Scientist: The starting design is a nanobody against a Weissella phage protein, or possibly one domain of it, with both chains numbered sequentially.

Target: MKAIKKPIPVDVWQAVAEKQFNGKTFIVIDGADPDEVKKLVAEGYKSIGNQKDLHFEVETLEGTMRGEIDDYLVRGVQGELYVIKKYIFEQTYDVIG

Nanobody: QVQLVESGGGVVQPGRSLRLSCAASGSILDRSYSGWYRQAPGKQRELVASIGSSGSRTNYADSVKGRFTISRDNSKNTMYLQMNSLKPEDTAVYYCYALVYDDSDDEYDDVDVYWGQGTQVTVSS

Computed backbone of the complex, before any changes:
Amino acid sequence: MKAIKKPIPVDVWQAVAEKQFNGKTFIVIDGADPDEVKKLVAEGYKSIGNQKDLHFEVETLEGTMRGEIDDYLVRGVQGELYVIKKYIFEQTYDVIG
Amino acid sequence: QVQLVESGGGVVQPGRSLRLSCAASGSILDRSYSGWYRQAPGKQRELVASIGSSGSRTNYADSVKGRFTISRDNSKNTMYLQMNSLKPEDTAVYYCYALVYDDSDDEYDDVDVYWGQGTQVTVSS
Repeated sequence: MKAIKKPIPVDVWQAVAEKQFNGKTFIVIDGADPDEVKKLVAEGYKSIGNQKDLHFEVETLEGTMRGEIDDYLVRGVQGELYVIKKYIFEQTYDVIG
Repeated sequence: QVQLVESGGGVVQPGRSLRLSCAASGSILDRSYSGWYRQAPGKQRELVASIGSSGSRTNYADSVKGRFTISRDNSKNTMYLQMNSLKPEDTAVYYCYALVYDDSDDEYDDVDVYWGQGTQVTVSS
């Protein structure tokens, strides 16, 4: 049996490096609504590292997912958070809004 | 207690300019990802522009690109939105915001969110 996924829109955000005035660098959720950022952090998003091995992590029911600079954070159709590599996102998604 | 206060709104004719200011009561903008949202009556609020804590990263809604410029003066703890070539569809209440990161560790797993009370911009003939 073969299937194709229904094209259901999901919320996505690019995680980008942000250098702060104090010299620390964090991975921030680019362009997200501030209340959504606070919600994503409460749901398990965190930026890890500073100048060495800078990355982000998302806590999921199946464990912690690691994301790299410029990868995408996605809220799926069931509300689940996960990470998509930048190059995979660019090959498989259309940005519609 | 941090507060954000918008100013610079008003009533203007199409094609004119306004400059909005967002003054923070604490020295937080050099540690914040901040920007502007707007909300027209009966619509959801929408991002207008955002700026990173260093000022090197900016984002704009497609509807305002080329017309609006976000900037920041950390010495005055104030963020600005220069709005040129205003159109009637720019009519809204404009809110500034700041996301302040906890930087006590080499990670953040909490953020504080501050919103201003809003300033009305009305573009009409």

How does it sit?

Colleague: Its CDR3 loop spreads across the target's strand residues F26, V28, Y45 and S47 and helix residues P34, V37, K38 and V41. CDR1 reaches target F21, CDR2 hydrogen-bonds to E18, and the framework's R45 forms salt bridges with target D33 and D35. All the structures and binding effects here come from a prediction model, not from laboratory measurement.

Scientist: Does D to S at position 112 compromise recognition of the target?

Colleague: No, predicted recognition is unaffected. This CDR3 aspartate only grazes target K38, and serine has no lasting contact, so the charge seems dispensable. The parent sequence, meaning the best design so far, stays.

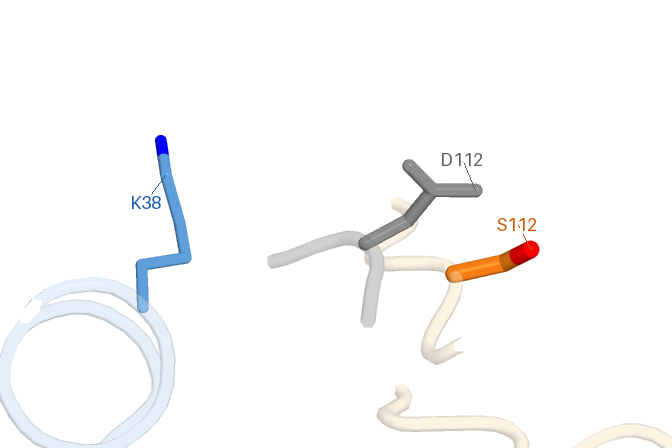
D to S at position 112 near target K38, with the old side chain gray, the new one orange and target residues blue. These views use one predicted model apiece and draw its polar contacts as dashes; the discussion ignores those that don't recur across predictions.

Scientist: Would a mutant with R to K at position 31 bind less well than the parent sequence?

Colleague: No, it is predicted to bind about as well. Either positive side chain merely brushes target Q20 from CDR1. We keep arginine.

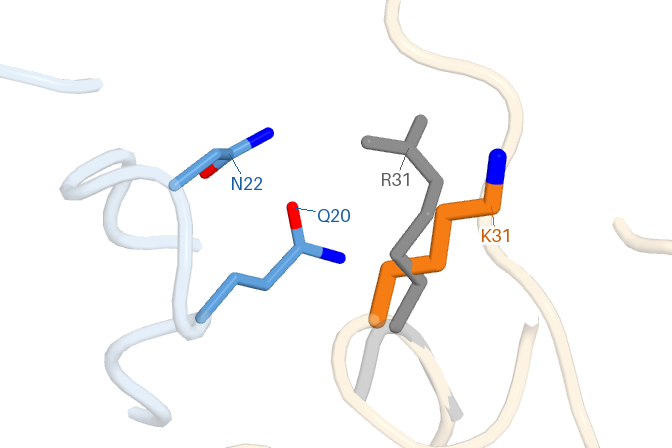
R to K at position 31, with target Q20 and N22.

Scientist: Would D to G at position 30 disrupt binding?

Colleague: No, modelled binding looks undisturbed. The binder's aspartate rests against target F21, whereas glycine makes a backbone-to-backbone hydrogen bond with it. That may be an even trade, and the swap is not kept.

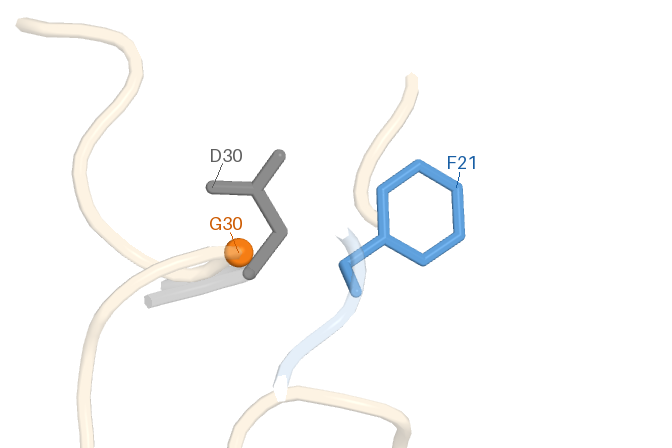
D to G at position 30, with target F21.

Scientist: Would Y to M at position 33, with S to H at position 53, mature affinity?

Colleague: No, predicted affinity stays flat. In CDR1, the tyrosine's hydrogen bond to target D30 gives way to methionine packing on V28. In CDR2, histidine keeps the serine's backbone bond to target E18, loses its side-chain bond there, and instead lies against E18 and Q20, hydrogen-bonding to Q20. Their separate effects are unknown, and neither carries forward.

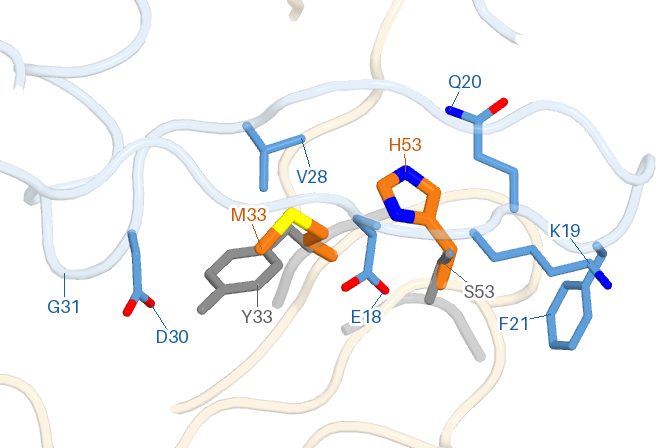
Y to M at position 33 and S to H at position 53, with target E18, Q20, V28 and D30.

Scientist: If we swap Y to E at position 108, does the binder hold on any differently?

Colleague: Not really; the predicted hold is the same. This CDR3 tyrosine packs against target F26, Y45 and S47 and hydrogen-bonds to the backbones of I27 and S47. Glutamate keeps none of that, so the contacts don't explain the result. Tyrosine stays.

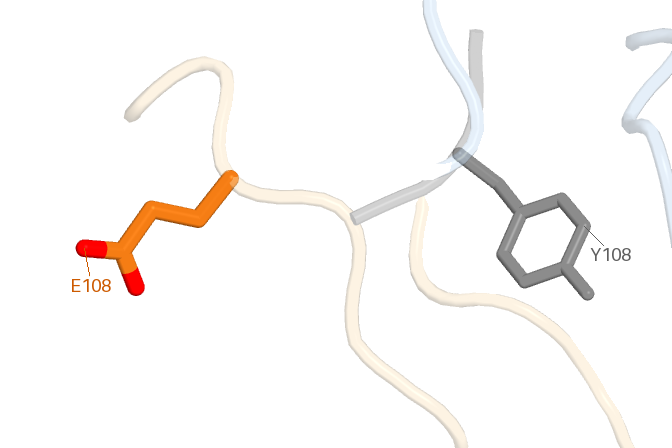
Y to E at position 108, with the old binder overlaid on the new pose.

Scientist: Does Y to H at position 108 compromise recognition?

Colleague: No, computed recognition is unaffected. The smaller ring still meets target F26 and S47 and keeps the S47 backbone bond, but lets go of Y45 and I27. Together with glutamate, this suggests the position is more tolerant than it looks. The parent sequence is unchanged.

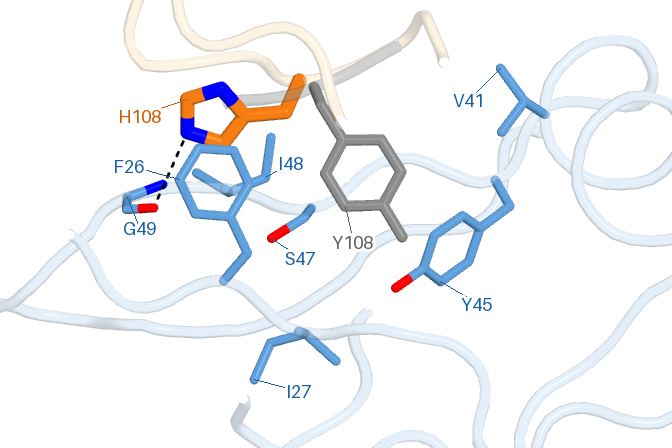
Y to H at position 108, with target F26, I27, Y45 and S47.

Scientist: Would L to F at position 99 bind less well than the parent sequence?

Colleague: Yes, less well, according to the prediction. This CDR3 leucine nestles against P34 and V37 on the target's helix. With phenylalanine, the model finds no reliable placement for the binder. The rigid ring may be too bulky there, so leucine stays.

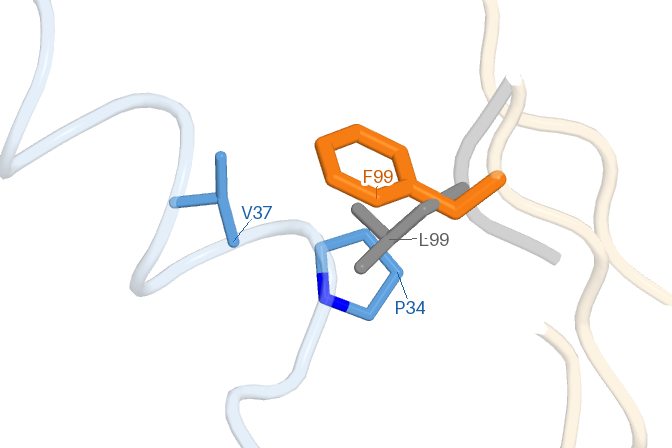
L to F at position 99, with target P34 and V37.

Scientist: Would S to D at position 56, with S to Y at position 104, disrupt binding?

Colleague: No, the pair enhances predicted binding. Position 56 in CDR2 has no steady contact either way, and position 104 in CDR3 loses a faint touch on target K24. Elsewhere, the binder's S54 gains hydrogen bonds to the target's K19 backbone, and its D103 trades its contacts with N22, F26 and the K24 backbone for a salt bridge to K24. The benefit may be indirect, and neither swap can be credited alone. Both enter the parent sequence.

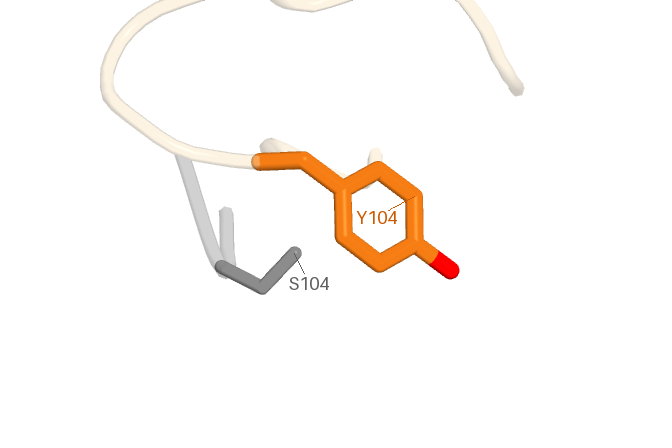
Close-up of S to Y at position 104.

Scientist: Would Y to P at position 101 count as affinity-maturing?

Colleague: No, it erodes predicted affinity. In the current parent sequence, this CDR3 tyrosine covers target F26, V28 and V37 and hydrogen-bonds to the I29 backbone. Proline reaches only F26, and the binder's V111 slips off K38 and V41. Proline probably covers too little of this hydrophobic patch and may also bend the loop. It is dropped.

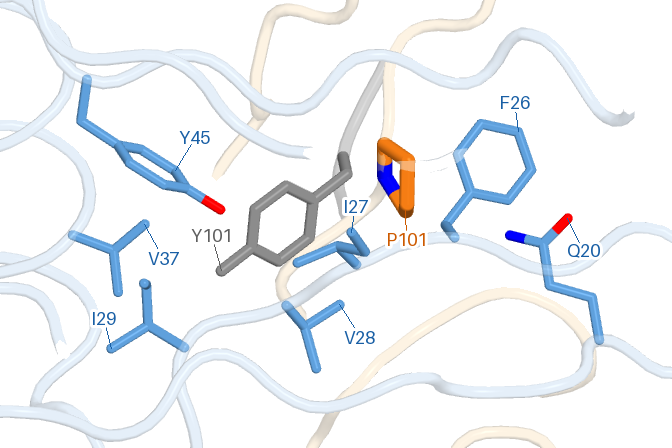
Y to P at position 101, with target F26, V28, I29 and V37.

Scientist: With R to L at position 57, does the binder hold on any differently?

Colleague: Yes, it is expected to lose some hold. This CDR2 arginine forms salt bridges with target E18 and D30, while leucine only skims V16 and E18. That acidic spot seems to favor a long, positive side chain, so arginine remains.

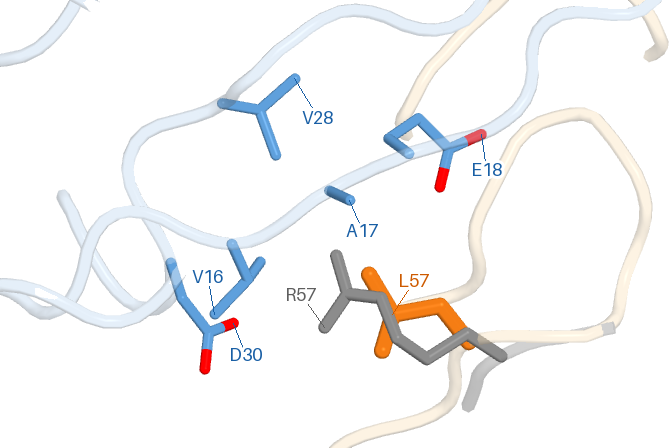
R to L at position 57, with target V16, E18 and D30.

Scientist: Does V to S at position 111 compromise recognition?

Colleague: Yes, predicted recognition is badly compromised. This CDR3 valine sits against target V37, K38 and V41, with its backbone hydrogen-bonded to K38. Serine has no stable contact, and the binder's R45 also loses its salt bridge to D33. A small polar group is probably a poor partner for this greasy helix face. We keep valine.

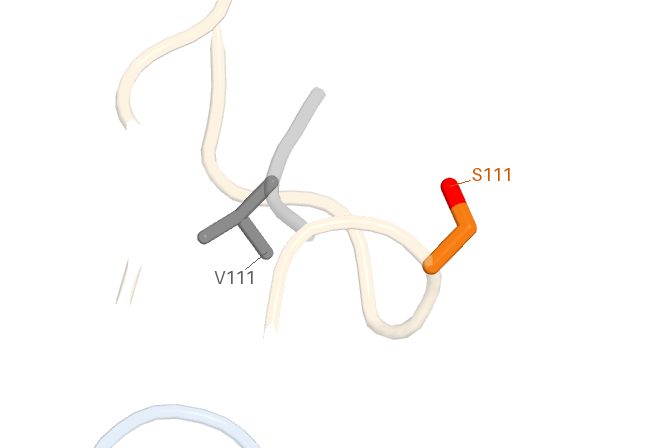
V to S at position 111, with the old binder overlaid on the new pose.

Scientist: Would Y to M at position 101, with D to Q at position 103, bind less well than the parent sequence?

Colleague: Yes, the prediction is weaker binding. Of the tyrosine's target partners, methionine keeps only V28. Glutamine hydrogen-bonds to target K24 and leans on it, but cannot form the aspartate's salt bridge. Either loss could be responsible, and neither swap is kept.

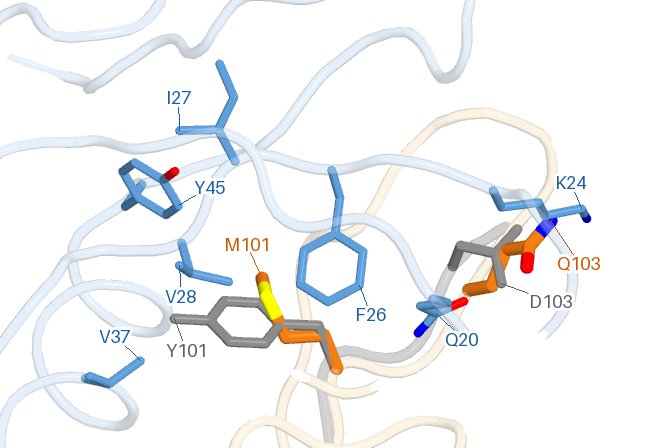
Y to M at position 101 and D to Q at position 103, with target K24, F26, V28 and V37.

Scientist: Would Y to H at position 33 disrupt binding?

Colleague: No, it greatly enhances predicted binding. Where tyrosine hydrogen-bonds to target D30, histidine bonds to E18. The binder's S53 gives up its backbone bond to E18 and gains bonds to Q20 and the F21 backbone. The shorter polar ring may let CDR1 and CDR2 share this stretch of the target more comfortably. This mutant becomes the parent sequence.

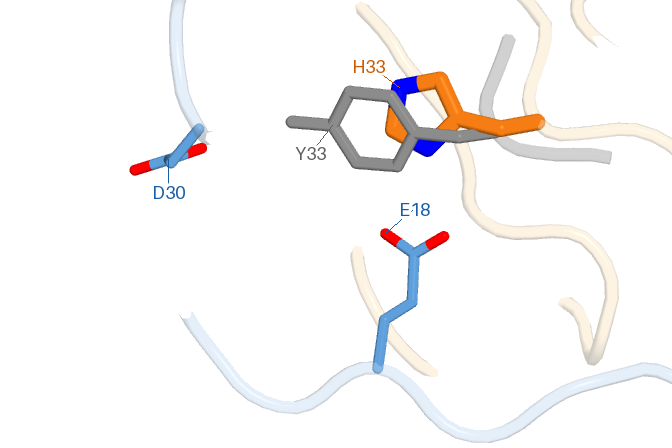
Y to H at position 33, with target E18 and D30.

Scientist: Would G to L at position 52 be an affinity-maturing swap?

Colleague: No, computed affinity falls sharply. This CDR2 glycine hardly meets target E18, while leucine presses on V16 and E18. But the binder's H33 loses its bond to E18, and S53 shifts from Q20 and F21 back to E18. The added bulk seems to crowd out the better arrangement, so glycine stays.

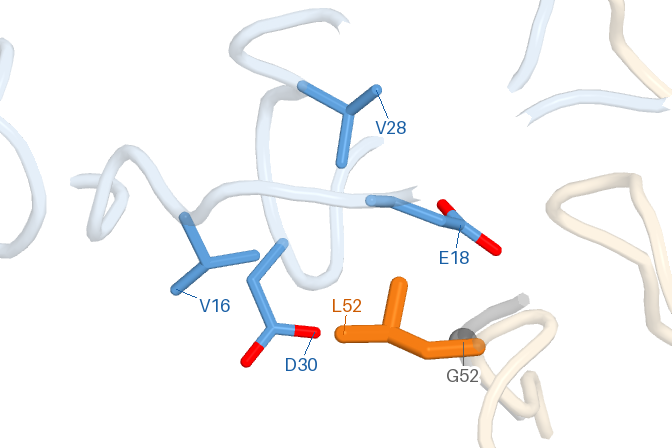
G to L at position 52 near target V16, E18, V28 and D30, with the old binder overlaid on the new pose.

Scientist: If we swap L to F at position 99 and E to K at position 107, does the hold change?

Colleague: Yes, much of the predicted hold is lost. In the parent sequence's CDR3, L99 touches target V37 and E107 touches I48. The mutant has no trustworthy pose, so its contacts cannot be read. Phenylalanine alone hurts in the earlier mutant, making it a suspect, but the charge reversal may contribute. Both are dropped.

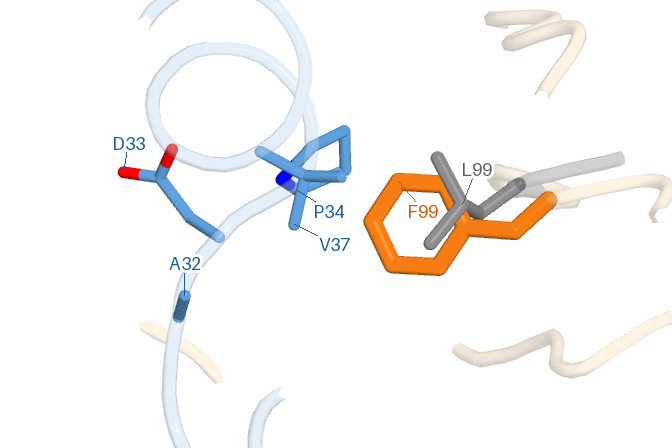
L to F at position 99, with target A32, D33, P34 and V37.

Scientist: Does D to G at position 106 compromise recognition?

Colleague: No, modelled recognition improves. This CDR3 aspartate has a salt bridge to target K24, a backbone bond to G49 and packing on N50. Glycine only glances off K24, T25, F26 and N50. However, the binder's E107 now bonds to the G49 backbone, and V111 regains V41. Glycine's flexibility may let the loop settle better, outweighing the lost salt bridge. It joins the parent sequence.

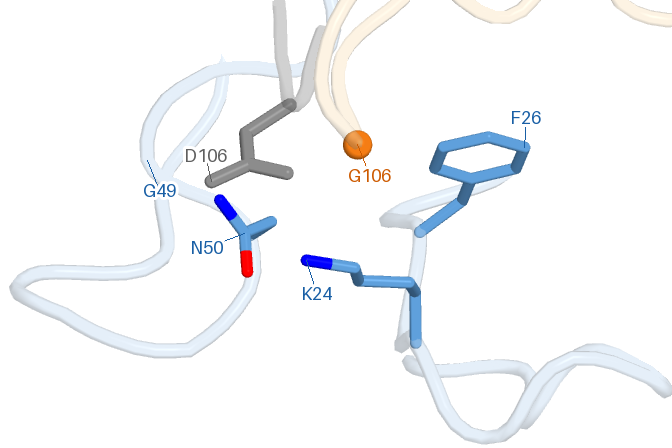
D to G at position 106, with target K24, F26, G49 and N50.

Scientist: Would S to V at position 53 bind less well than the parent sequence?

Colleague: Yes, it is expected to bind less well. Serine hydrogen-bonds to target Q20 and the F21 backbone. Valine, lacking a hydroxyl, just rests on Q20 and bonds to E18 through its own backbone. A hydrogen-bonding side chain seems preferred, which also fits the earlier histidine, though that comes paired with another swap. Serine stays.

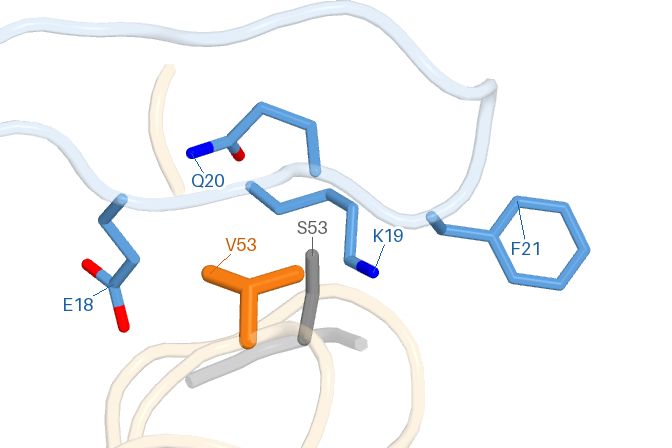
S to V at position 53, with target E18, K19, Q20 and F21.

Scientist: Would Y to L at position 101 disrupt binding?

Colleague: Yes, predicted binding is severely disrupted. Tyrosine here spans target F26 and V28, but leucine reaches only F26. The binder's S53 also loses its bonds to Q20 and F21, and R57 its salt bridge to E18. As with proline and methionine, being hydrophobic seems insufficient without the broad ring. Tyrosine stays.

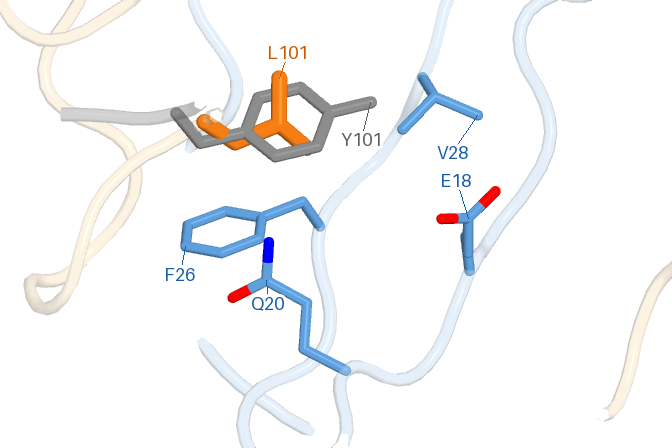
Y to L at position 101, with target E18, Q20, F26 and V28.

Scientist: Which design comes out best overall?

Colleague: The one with Y to H at position 33, S to D at position 56, S to Y at position 104 and D to G at position 106. It is predicted to bind far better than the starting design, with a confidently modelled interface.

Its sequence is: QVQLVESGGGVVQPGRSLRLSCAASGSILDRSHSGWYRQAPGKQRELVASIGSSGDRTNYADSVKGRFTISRDNSKNTMYLQMNSLKPEDTAVYYCYALVYDDYDGEYDDVDVYWGQGTQVTVSS

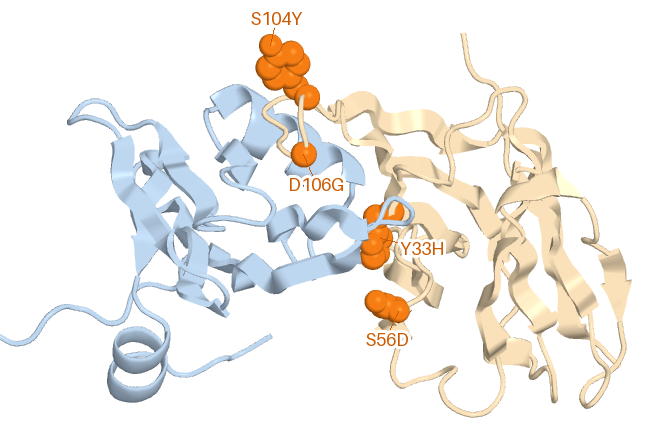
The whole final complex, with the target pale blue, the binder pale orange and the side chains that differ from the start as orange spheres.

Scientist: So what does this target want from a binder?

Colleague: The predictions favor well-fitted hydrophobic side chains in CDR3: tyrosine at 101 across target F26 and V28, leucine at 99 against V37, and valine at 111 against K38 and V41. The neighboring polar region favors histidine at 33 for target E18, serine at 53 for Q20 and the F21 backbone, and arginine at 57 for E18 and D30. Glycine suits 52, apparently by leaving room, and 106, perhaps by freeing the loop. Aspartate at 56 and tyrosine at 104 are supported only as a pair.

Binder positions 30, 31, 108 and 112 tolerate the swaps tried. The predictions argue against added bulk at 52 or 99, losing the aromatic ring at 101, a small polar residue at 111, and hydrophobic replacements at 53 or 57.